User: The target is acylphosphatase from Megamonas.

Target sequence: MTDVKRYKAILTGRVQGVGLRFFTMENASKLGLTGWVKNMADGTVHLEVQGEDSVITEFVNIIKKGNFIINVETFDAEEIPVIEEEKAFIIRN

Starting nanobody sequence: QVQLQESGGGLVQAGGSLRLSCTTSGFIFIIFRMSWFRQAPGEEREFVGEINNFGGITRYADSVKGRFTISRDNAKNTFYLQMNSLKTEDTAVYYCARNIRWGGSTSESYFDPWGQGTQVTVSS

A model of the two together, with the target as the first chain:
């Protein structure tokens, strides 16, 4: 039995207007993770991500690394209940 | 099983230094803020400081600012409290704790689990 978990998170830093949502969706999808990512009016990015702990760890390390434009300074997270039957990682508007 | 284990406590003379470690297991360390608290005999548990999940942002209680430094090694699932210029009033049991709620509260309900504690005794 795989140990599937779900987390909600708030990302701060240079996170809006820099392609982070597409970066996140692309990497989450390649890793087989499900969830969503959304820009918030306060300048933060919120996400939920679901999958195995080891895969989520890899995903978070990718987000931390960012790229030349993306700079995530903080990643505050909280475990939340798993959503059954979720099939994709999407961008929410 | 989520576990936190403090180590590195001991007896040190005032003006000295000590480094505490908190080794963690059973959760995704890199996604959580981590905190140090301390409790002297007969007193309530007191916030010492915290470090964000990526390690770039720390904050400290006024009583320890400039003397204590928190760091983390996400590859080793471990975070640290470097204590310099120790004073007798720093004598306490030191606890590490995982922050499980968003926000900046130091309420005990925002932390789970707690370590078992390590004694730091500063002699004059």
């Amino acid at each position: 039995m795989t140990d599937v978990k779900r987390y909600k998170a708030i990302l701060t830093g240079r996170v809006q207007g820099v392609g982070l949502r597409f970066f996140t969706m692309e990497n989450a999808s390649k890793l087989g993770l499900t969830g969503w990512v959304k820009n918030m009016a306060d300048g933060t990015v919120h996400l939920e991500v679901q999958g195995e702990d080891s895969v989520i760890t890899e995903f978070v390390n990718i987000i931390k690394k960012g790229n030349f434009i993306i700079n995530v300074e903080t990643f505050d997270a909280e475990e939340i209940p798993v959503i059954e039957e979720e099939k994709a990682f999407i961008i929410r508007n | 099983q989520v576990q936190l284990q403090e180590s590195g406590g001991g007896l040190v003379q005032a003006g000295g230094s000590l480094r505490l470690s908190c080794t963690t297991s059973g959760f995704i360390f890199i996604i959580f803020r981590m905190s140090w608290f301390r409790q002297a005999p007969g007193e309530e548990r007191e916030f010492v400081g915290e470090i964000n999940n990526f390690g770039g942002i720390t904050r400290y209680a006024d009583s320890v600012k400039g003397r204590f430094t928190i760091s983390r090694d996400n590859a080793k699932n471990t975070f640290y409290l470097q204590m310099n210029s120790l004073k007798t009033e720093d004598t306490a049991v030191y606890y590490c704790a995982r922050n499980i709620r968003w926000g900046g509260s130091t309420s005990e309900s925002y932390f789970d689990p707690w370590g078992q504690g390590t004694q730091v005794t500063v002699s004059s």

Expert: All structures and outcomes here are computed predictions, with no experimental check.

User: With each chain numbered sequentially, the first step changes the nanobody by Gly26Asp+Arg101Glu. Is it likely to gain or lose affinity?

Expert: It is predicted to lose affinity, so the starting design remains the baseline. Binder Gly26, in CDR1, has no lasting target contact, while Arg101, in CDR3, grazes target Glu78. The variant cannot be placed reliably on the target. A glutamate near Glu78 could be repelled, although replacing the flexible glycine may also matter.

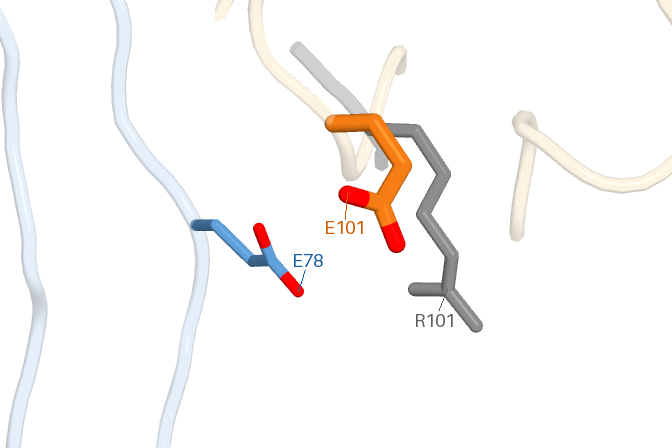
Arg101Glu is shown near target Glu78, with the old side chain gray, the new one orange and the target blue. Throughout, dashed lines are the polar contacts of just the one model drawn; the text goes by what most predictions agree on, which may be fewer bonds.

User: What would you anticipate from Ile31Phe+Asn53Val?

Expert: A decline in predicted binding. In the baseline, Ile31 of CDR1 rests against target Tyr7, Val60 and Phe75, and Asn53 of CDR2 touches Phe75 and hydrogen-bonds to its backbone. No dependable complex emerges for the variant. Phenylalanine may crowd the patch, or branched valine may fit poorly beside the target strand.

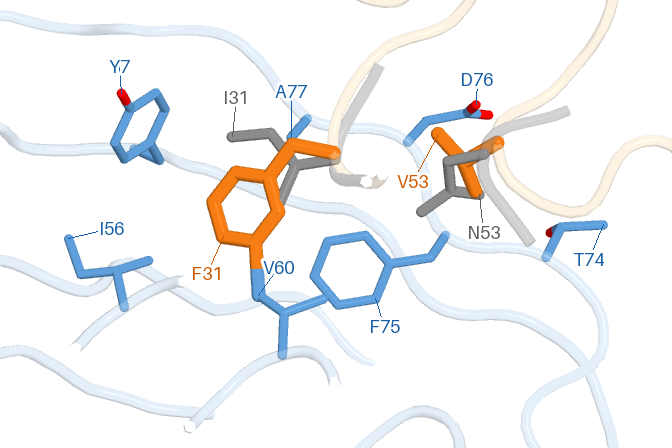
Ile31Phe+Asn53Val is shown with target residues including Tyr7, Val60 and Phe75.

User: With Ile31Tyr+Phe54Val, would the binder hold on more firmly?

Expert: No, far less firmly, according to the prediction. Binder Phe54, in CDR2, lies against target Val60, Lys64, Val72 and Phe75, sharing a largely hydrophobic surface with Ile31. The variant's placement is uncertain, but valine would plausibly cover less of that surface, while tyrosine brings bulk and a hydroxyl that is costly to bury.

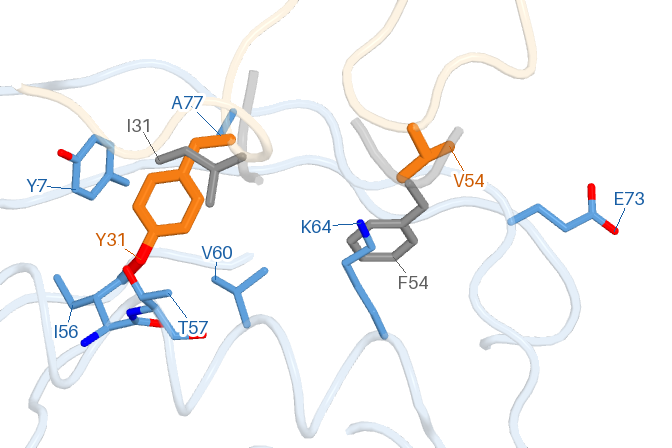
Ile31Tyr+Phe54Val is shown with target residues including Tyr7, Val60 and Lys64.

User: Is Asn52Arg+Phe54Leu expected to increase affinity?

Expert: No, a decrease is expected. Binder Asn52, in CDR2, hydrogen-bonds to the backbone of target Glu73, and the variant yields no trustworthy arrangement to compare. A long arginine may be hard to accommodate, or leucine may be a poor substitute for the broad ring of Phe54. Their effects cannot be separated.

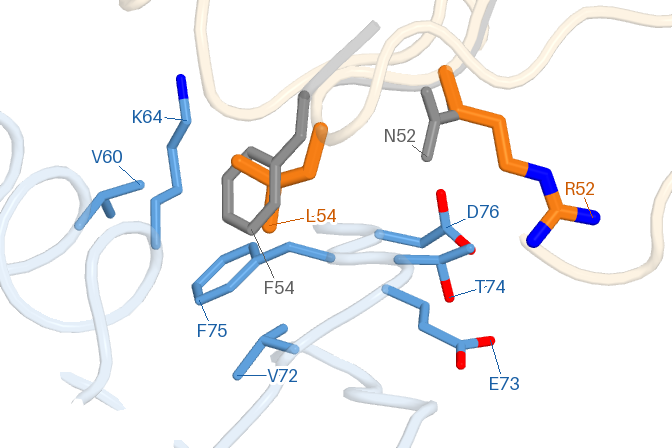
Asn52Arg+Phe54Leu is shown with target Val60, Lys64 and Val72 through Asp76.

User: Any binding penalty from Ile31Leu+Trp102Ile?

Expert: None; it brings a large predicted bonus and becomes the baseline. Leu31 keeps the contacts with target Tyr7, Val60 and Phe75 and adds Ala77. In CDR3, Trp102 lies against target Lys8, Ala9, Ile10 and Asp76, hydrogen-bonding to the Asp76 backbone. Ile102 gives up that bond and Ala9, but reaches Ala77 and Glu78 and bonds to Glu78 through its own backbone. The backbone of binder Gly103 also gains a hydrogen bond to Asp76. The smaller side chain may let the loop settle along the target strand, though neither change can be credited alone.

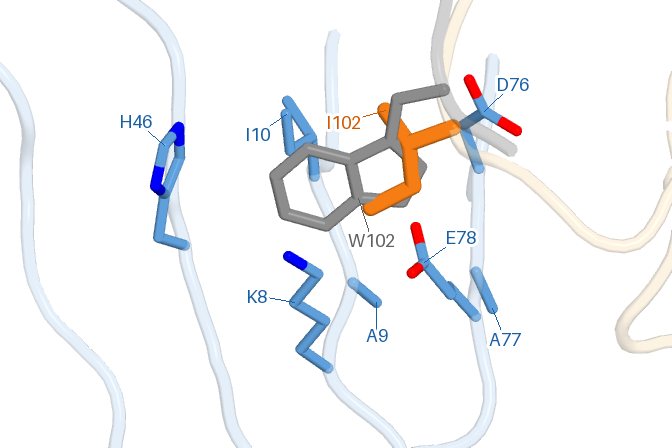
Trp102Ile is shown with target Lys8 through Ile10, His46 and Asp76 through Glu78.

User: Is Ile102Tyr+Gly103Asn likely to gain or lose affinity against this baseline?

Expert: It is predicted to lose a great deal. Tyr102 retains only target Asp76 among isoleucine's partners, and Asn103 makes no persistent contact. The loop's backbone hydrogen bonds to Asp76 and Glu78 disappear, suggesting that these larger residues keep it from lying close to the strand.

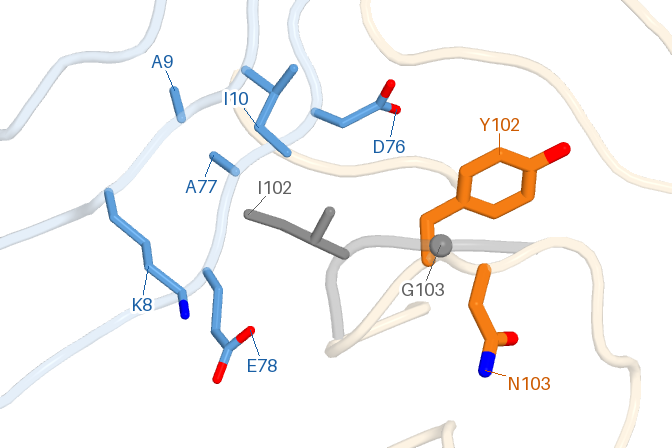
Ile102Tyr+Gly103Asn is shown with target Lys8 through Ile10 and Asp76 through Glu78.

User: If you tried Ile100Tyr+Ile102His, what outcome would you anticipate?

Expert: A steep decline in modelled binding. Binder position 100 stays peripheral, with isoleucine brushing target Glu78 and tyrosine brushing Ala77 as well. His102 behaves much like the earlier tryptophan, touching target Ala9 and bonding to the Asp76 backbone while letting go of Glu78. Binder Arg101 loses a salt bridge to Glu78, and Gly103 its bond to Asp76, so the loop seems to shift.

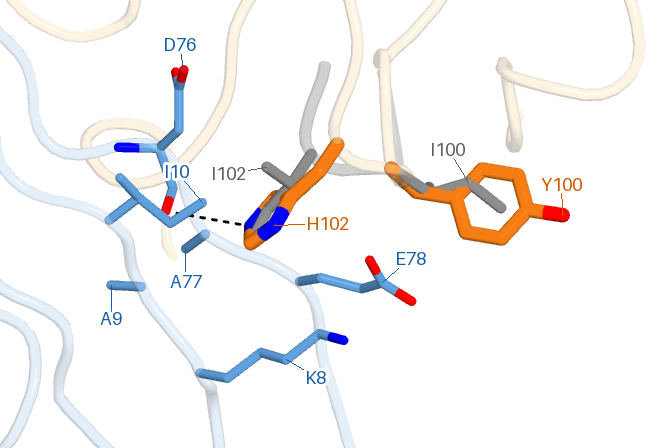
Ile100Tyr+Ile102His is shown with target Lys8 through Ile10 and Asp76 through Glu78.

User: Would Ile102Asn alone give a firmer hold?

Expert: No, the predicted hold is far weaker. Asn102 keeps the backbone bond to target Glu78 but rests only against Asp76, abandoning Lys8, Ile10 and Ala77. The binder's Arg101 salt bridge and Gly103 hydrogen bond go too. Since asparagine is polar and roughly isoleucine's size, this suggests that hydrophobic packing here supports the neighboring polar contacts.

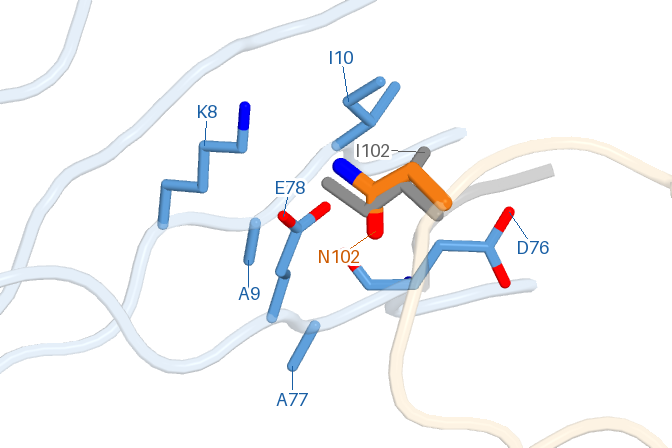
Ile102Asn is shown with target Lys8 through Ile10 and Asp76 through Glu78.

User: Should Arg33Tyr+Gly103Arg raise affinity?

Expert: No, a large decrease is expected. Binder Arg33, in CDR1, forms a salt bridge with target Asp76, which tyrosine replaces with packing and a hydrogen bond. Arg103 only skims Asp76, losing glycine's backbone bond, and Ile102 loses its bond to target Glu78. The loop may have little room for a side chain at 103, although that change is not isolated.

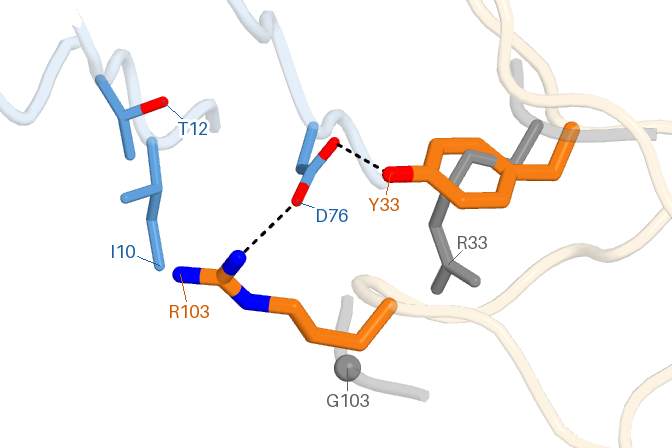
Arg33Tyr+Gly103Arg is shown with target Ile10, Thr12 and Asp76.

User: Does Ile100His carry a binding penalty?

Expert: None is predicted, and no bonus either, so the baseline keeps Ile100. Isoleucine grazes target Glu78, and histidine only grazes Ala77 and Glu78. With so little contact, this CDR3 side chain probably contributes little directly.

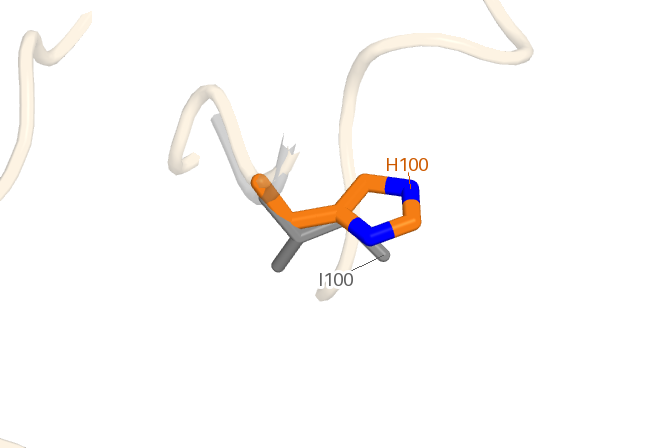
Ile100His is shown with no target residue near enough to draw.

User: Is Asn52Tyr likely to gain or lose affinity?

Expert: Likely neither; predicted affinity holds, and the change is not carried forward. In the current baseline, Asn52 only brushes target Glu73 and Thr74. Tyrosine settles against Thr74, but this extra contact at the margin apparently adds little.

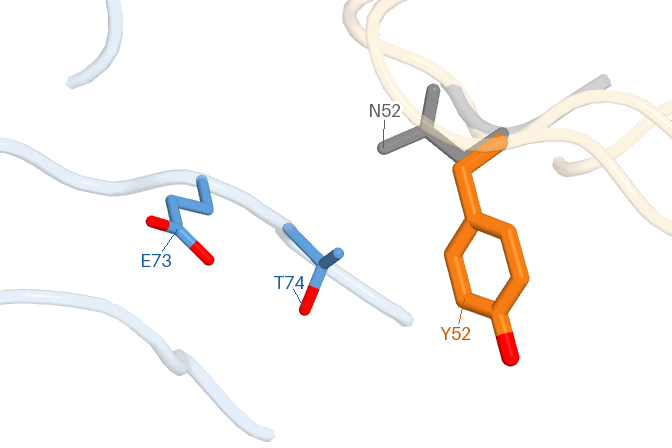
Asn52Tyr is shown with target Glu73 and Thr74.

User: What do you anticipate for Ile30Tyr+Asn53Ser?

Expert: A decline in predicted binding. In CDR1, Ile30 touches target Val60, while Tyr30 also reaches Thr57 and Asn61, hydrogen-bonding to Asn61 and the Thr57 backbone. Ser53 trades asparagine's packing and bond with target Phe75 for packing and bonds with Asp76. Elsewhere, binder Leu31 gains a backbone bond with target Ala77, Ile102 exchanges target Asp76 for Ala9, and Gly103 loses its bond to Asp76. New hydrogen bonds must repay the cost of displacing water, and these may not offset the disturbance to CDR3.

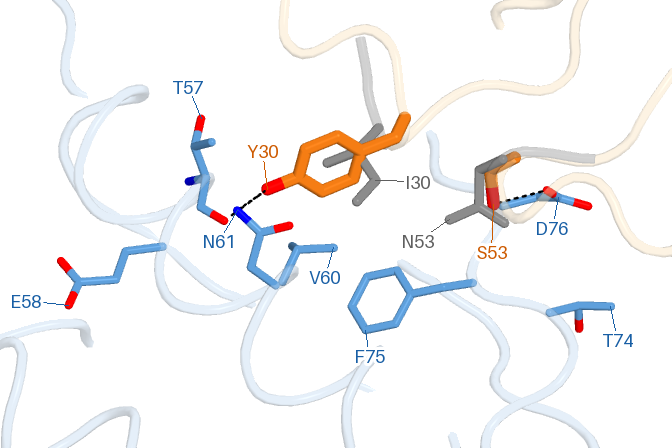
Ile30Tyr+Asn53Ser is shown with target residues including Thr57, Val60, Asn61, Phe75 and Asp76.

User: Would the binder grip more firmly with Ile102Lys?

Expert: No, the computed grip is far weaker. Isoleucine sits among target Lys8, Ile10 and Asp76 through Glu78, whereas the lysine variant finds no convincing position. Despite the nearby acids, a positive charge probably suits a site beside Lys8 and Ile10 poorly.

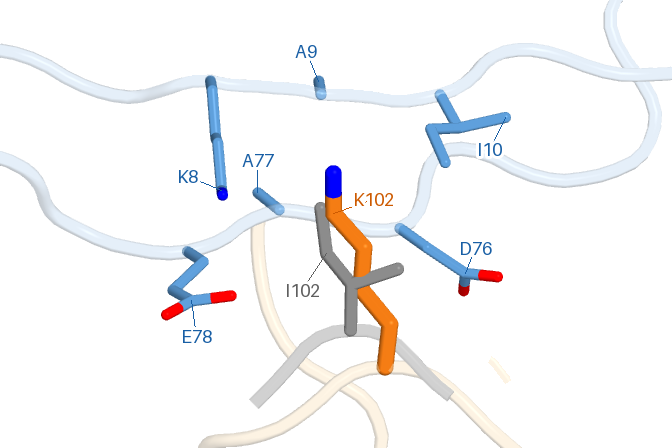
Ile102Lys is shown with target Lys8 through Ile10 and Asp76 through Glu78.

User: Is Ile28Pro+Ile100Ala expected to increase affinity?

Expert: Yes, an increase is expected, and this becomes the baseline. Pro28, in CDR1, keeps target Tyr7 and Asp53 but releases Ile56 and Thr57. Its neighbors gain contacts: Ile30 with target Asn61, Leu31 with Ile56, and Phe32 with Ala77. Ala100, like isoleucine, hardly meets target Glu78. Proline's constrained backbone may shape CDR1 for a closer fit, though alanine could contribute too.

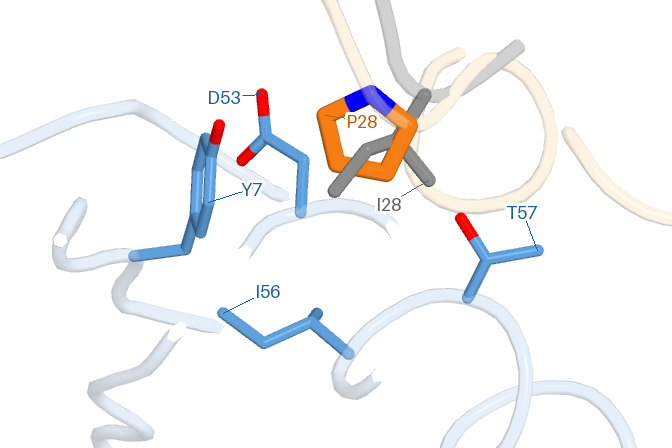
Ile28Pro is shown with target Tyr7, Asp53, Ile56 and Thr57.

User: Is affinity likely to rise or fall with Gly26Arg+Arg101Asn?

Expert: It is predicted to fall. Binder Gly26 now lightly touches target Lys5 and Asp53, and Arg26 merely skims Asp53. Arg101 lies against target Glu78, whereas Asn101 makes only glancing contact with Asp76 through Glu78. Losing a long, positive side chain beside Glu78 may hurt, as may losing glycine's flexibility.

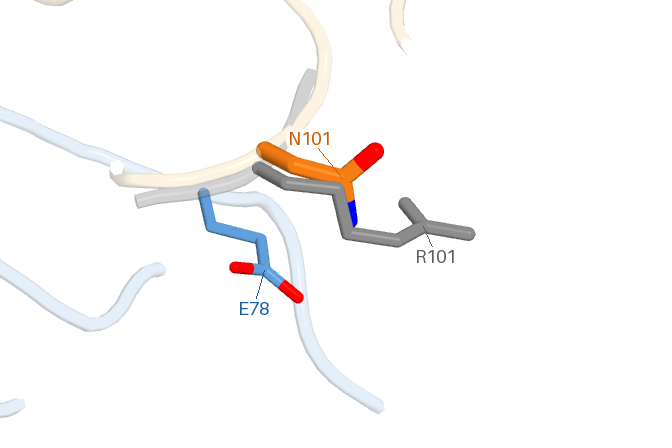
Arg101Asn is shown with target Glu78.

User: What outcome would you anticipate from Arg33His?

Expert: Essentially no change in predicted binding, so Arg33 stays. Histidine gives up the packing and salt bridge with target Asp76, only brushing it and Phe75, and binder Phe32 loses target Ala77. The contacts do not explain why this costs so little, but the salt bridge appears dispensable.

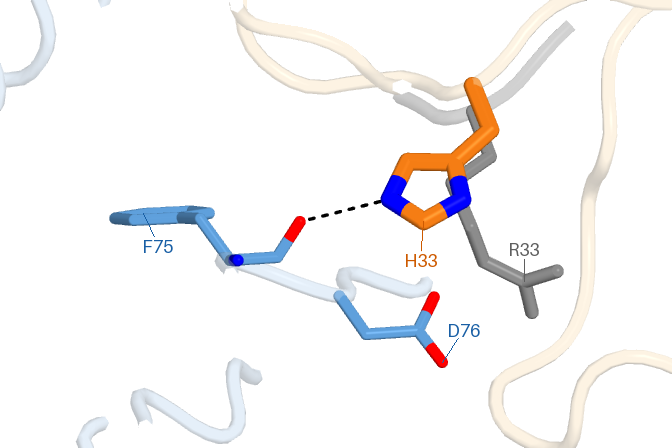
Arg33His is shown with target Phe75 and Asp76.

User: Any binding penalty from Asn53Ala?

Expert: None; it is a predicted bonus, and Ala53 joins the baseline. By this step, Asn53 rests on target Phe75 without its earlier hydrogen bond, and alanine keeps that contact. A small methyl group may suit this hydrophobic spot better than an amide with no bonding partner on the target.

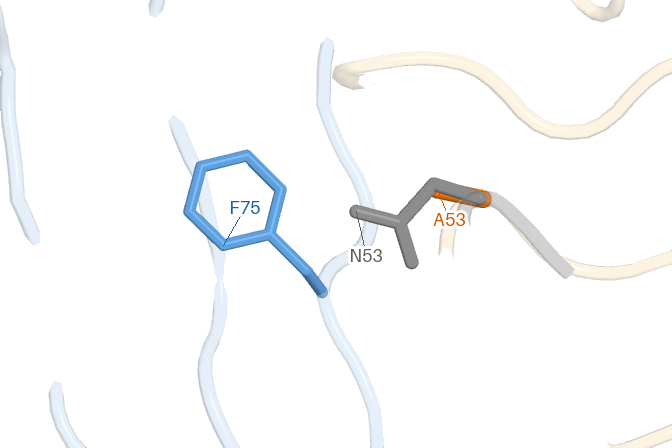
Asn53Ala is shown with target Phe75.

User: Which design comes out best overall?

Expert: The one carrying Ile28Pro+Ile31Leu+Asn53Ala+Ile100Ala+Trp102Ile. It is predicted to bind far better than the start, and its interface is modelled with confidence.

Final sequence: QVQLQESGGGLVQAGGSLRLSCTTSGFPFILFRMSWFRQAPGEEREFVGEINAFGGITRYADSVKGRFTISRDNAKNTFYLQMNSLKTEDTAVYYCARNARIGGSTSESYFDPWGQGTQVTVSS

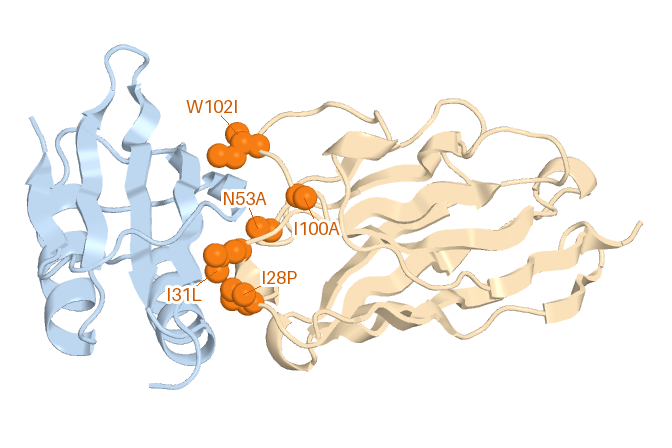
The whole final complex is shown with the target pale blue, the binder pale orange and the side chains that differ from the start as orange spheres.

User: What does this target want from a binder?

Expert: The predictions favor hydrophobic coverage where the target's helix meets its strands, around Tyr7, Ile56, Val60 and Phe75. Binder Leu31 and aromatic Phe54 cover this surface, supported by Pro28, Ile30, Phe32 and a small Ala53. Aromatics at 31 and smaller residues at 54 fare poorly, though only paired changes test them.

Along target Asp76 through Glu78, the predictions favor compact, nonpolar Ile102 followed by Gly103, with both backbones hydrogen-bonded to the target. They disfavor polar or charged residues at 102, and variants with rings there or side chains at 103 also rank much lower. Replacing Gly26 and Arg101 together is unfavorable, whereas binder positions 33, 52 and 100 each tolerate a substitution. Added polar contacts do not appear worth disturbing the fit of CDR3.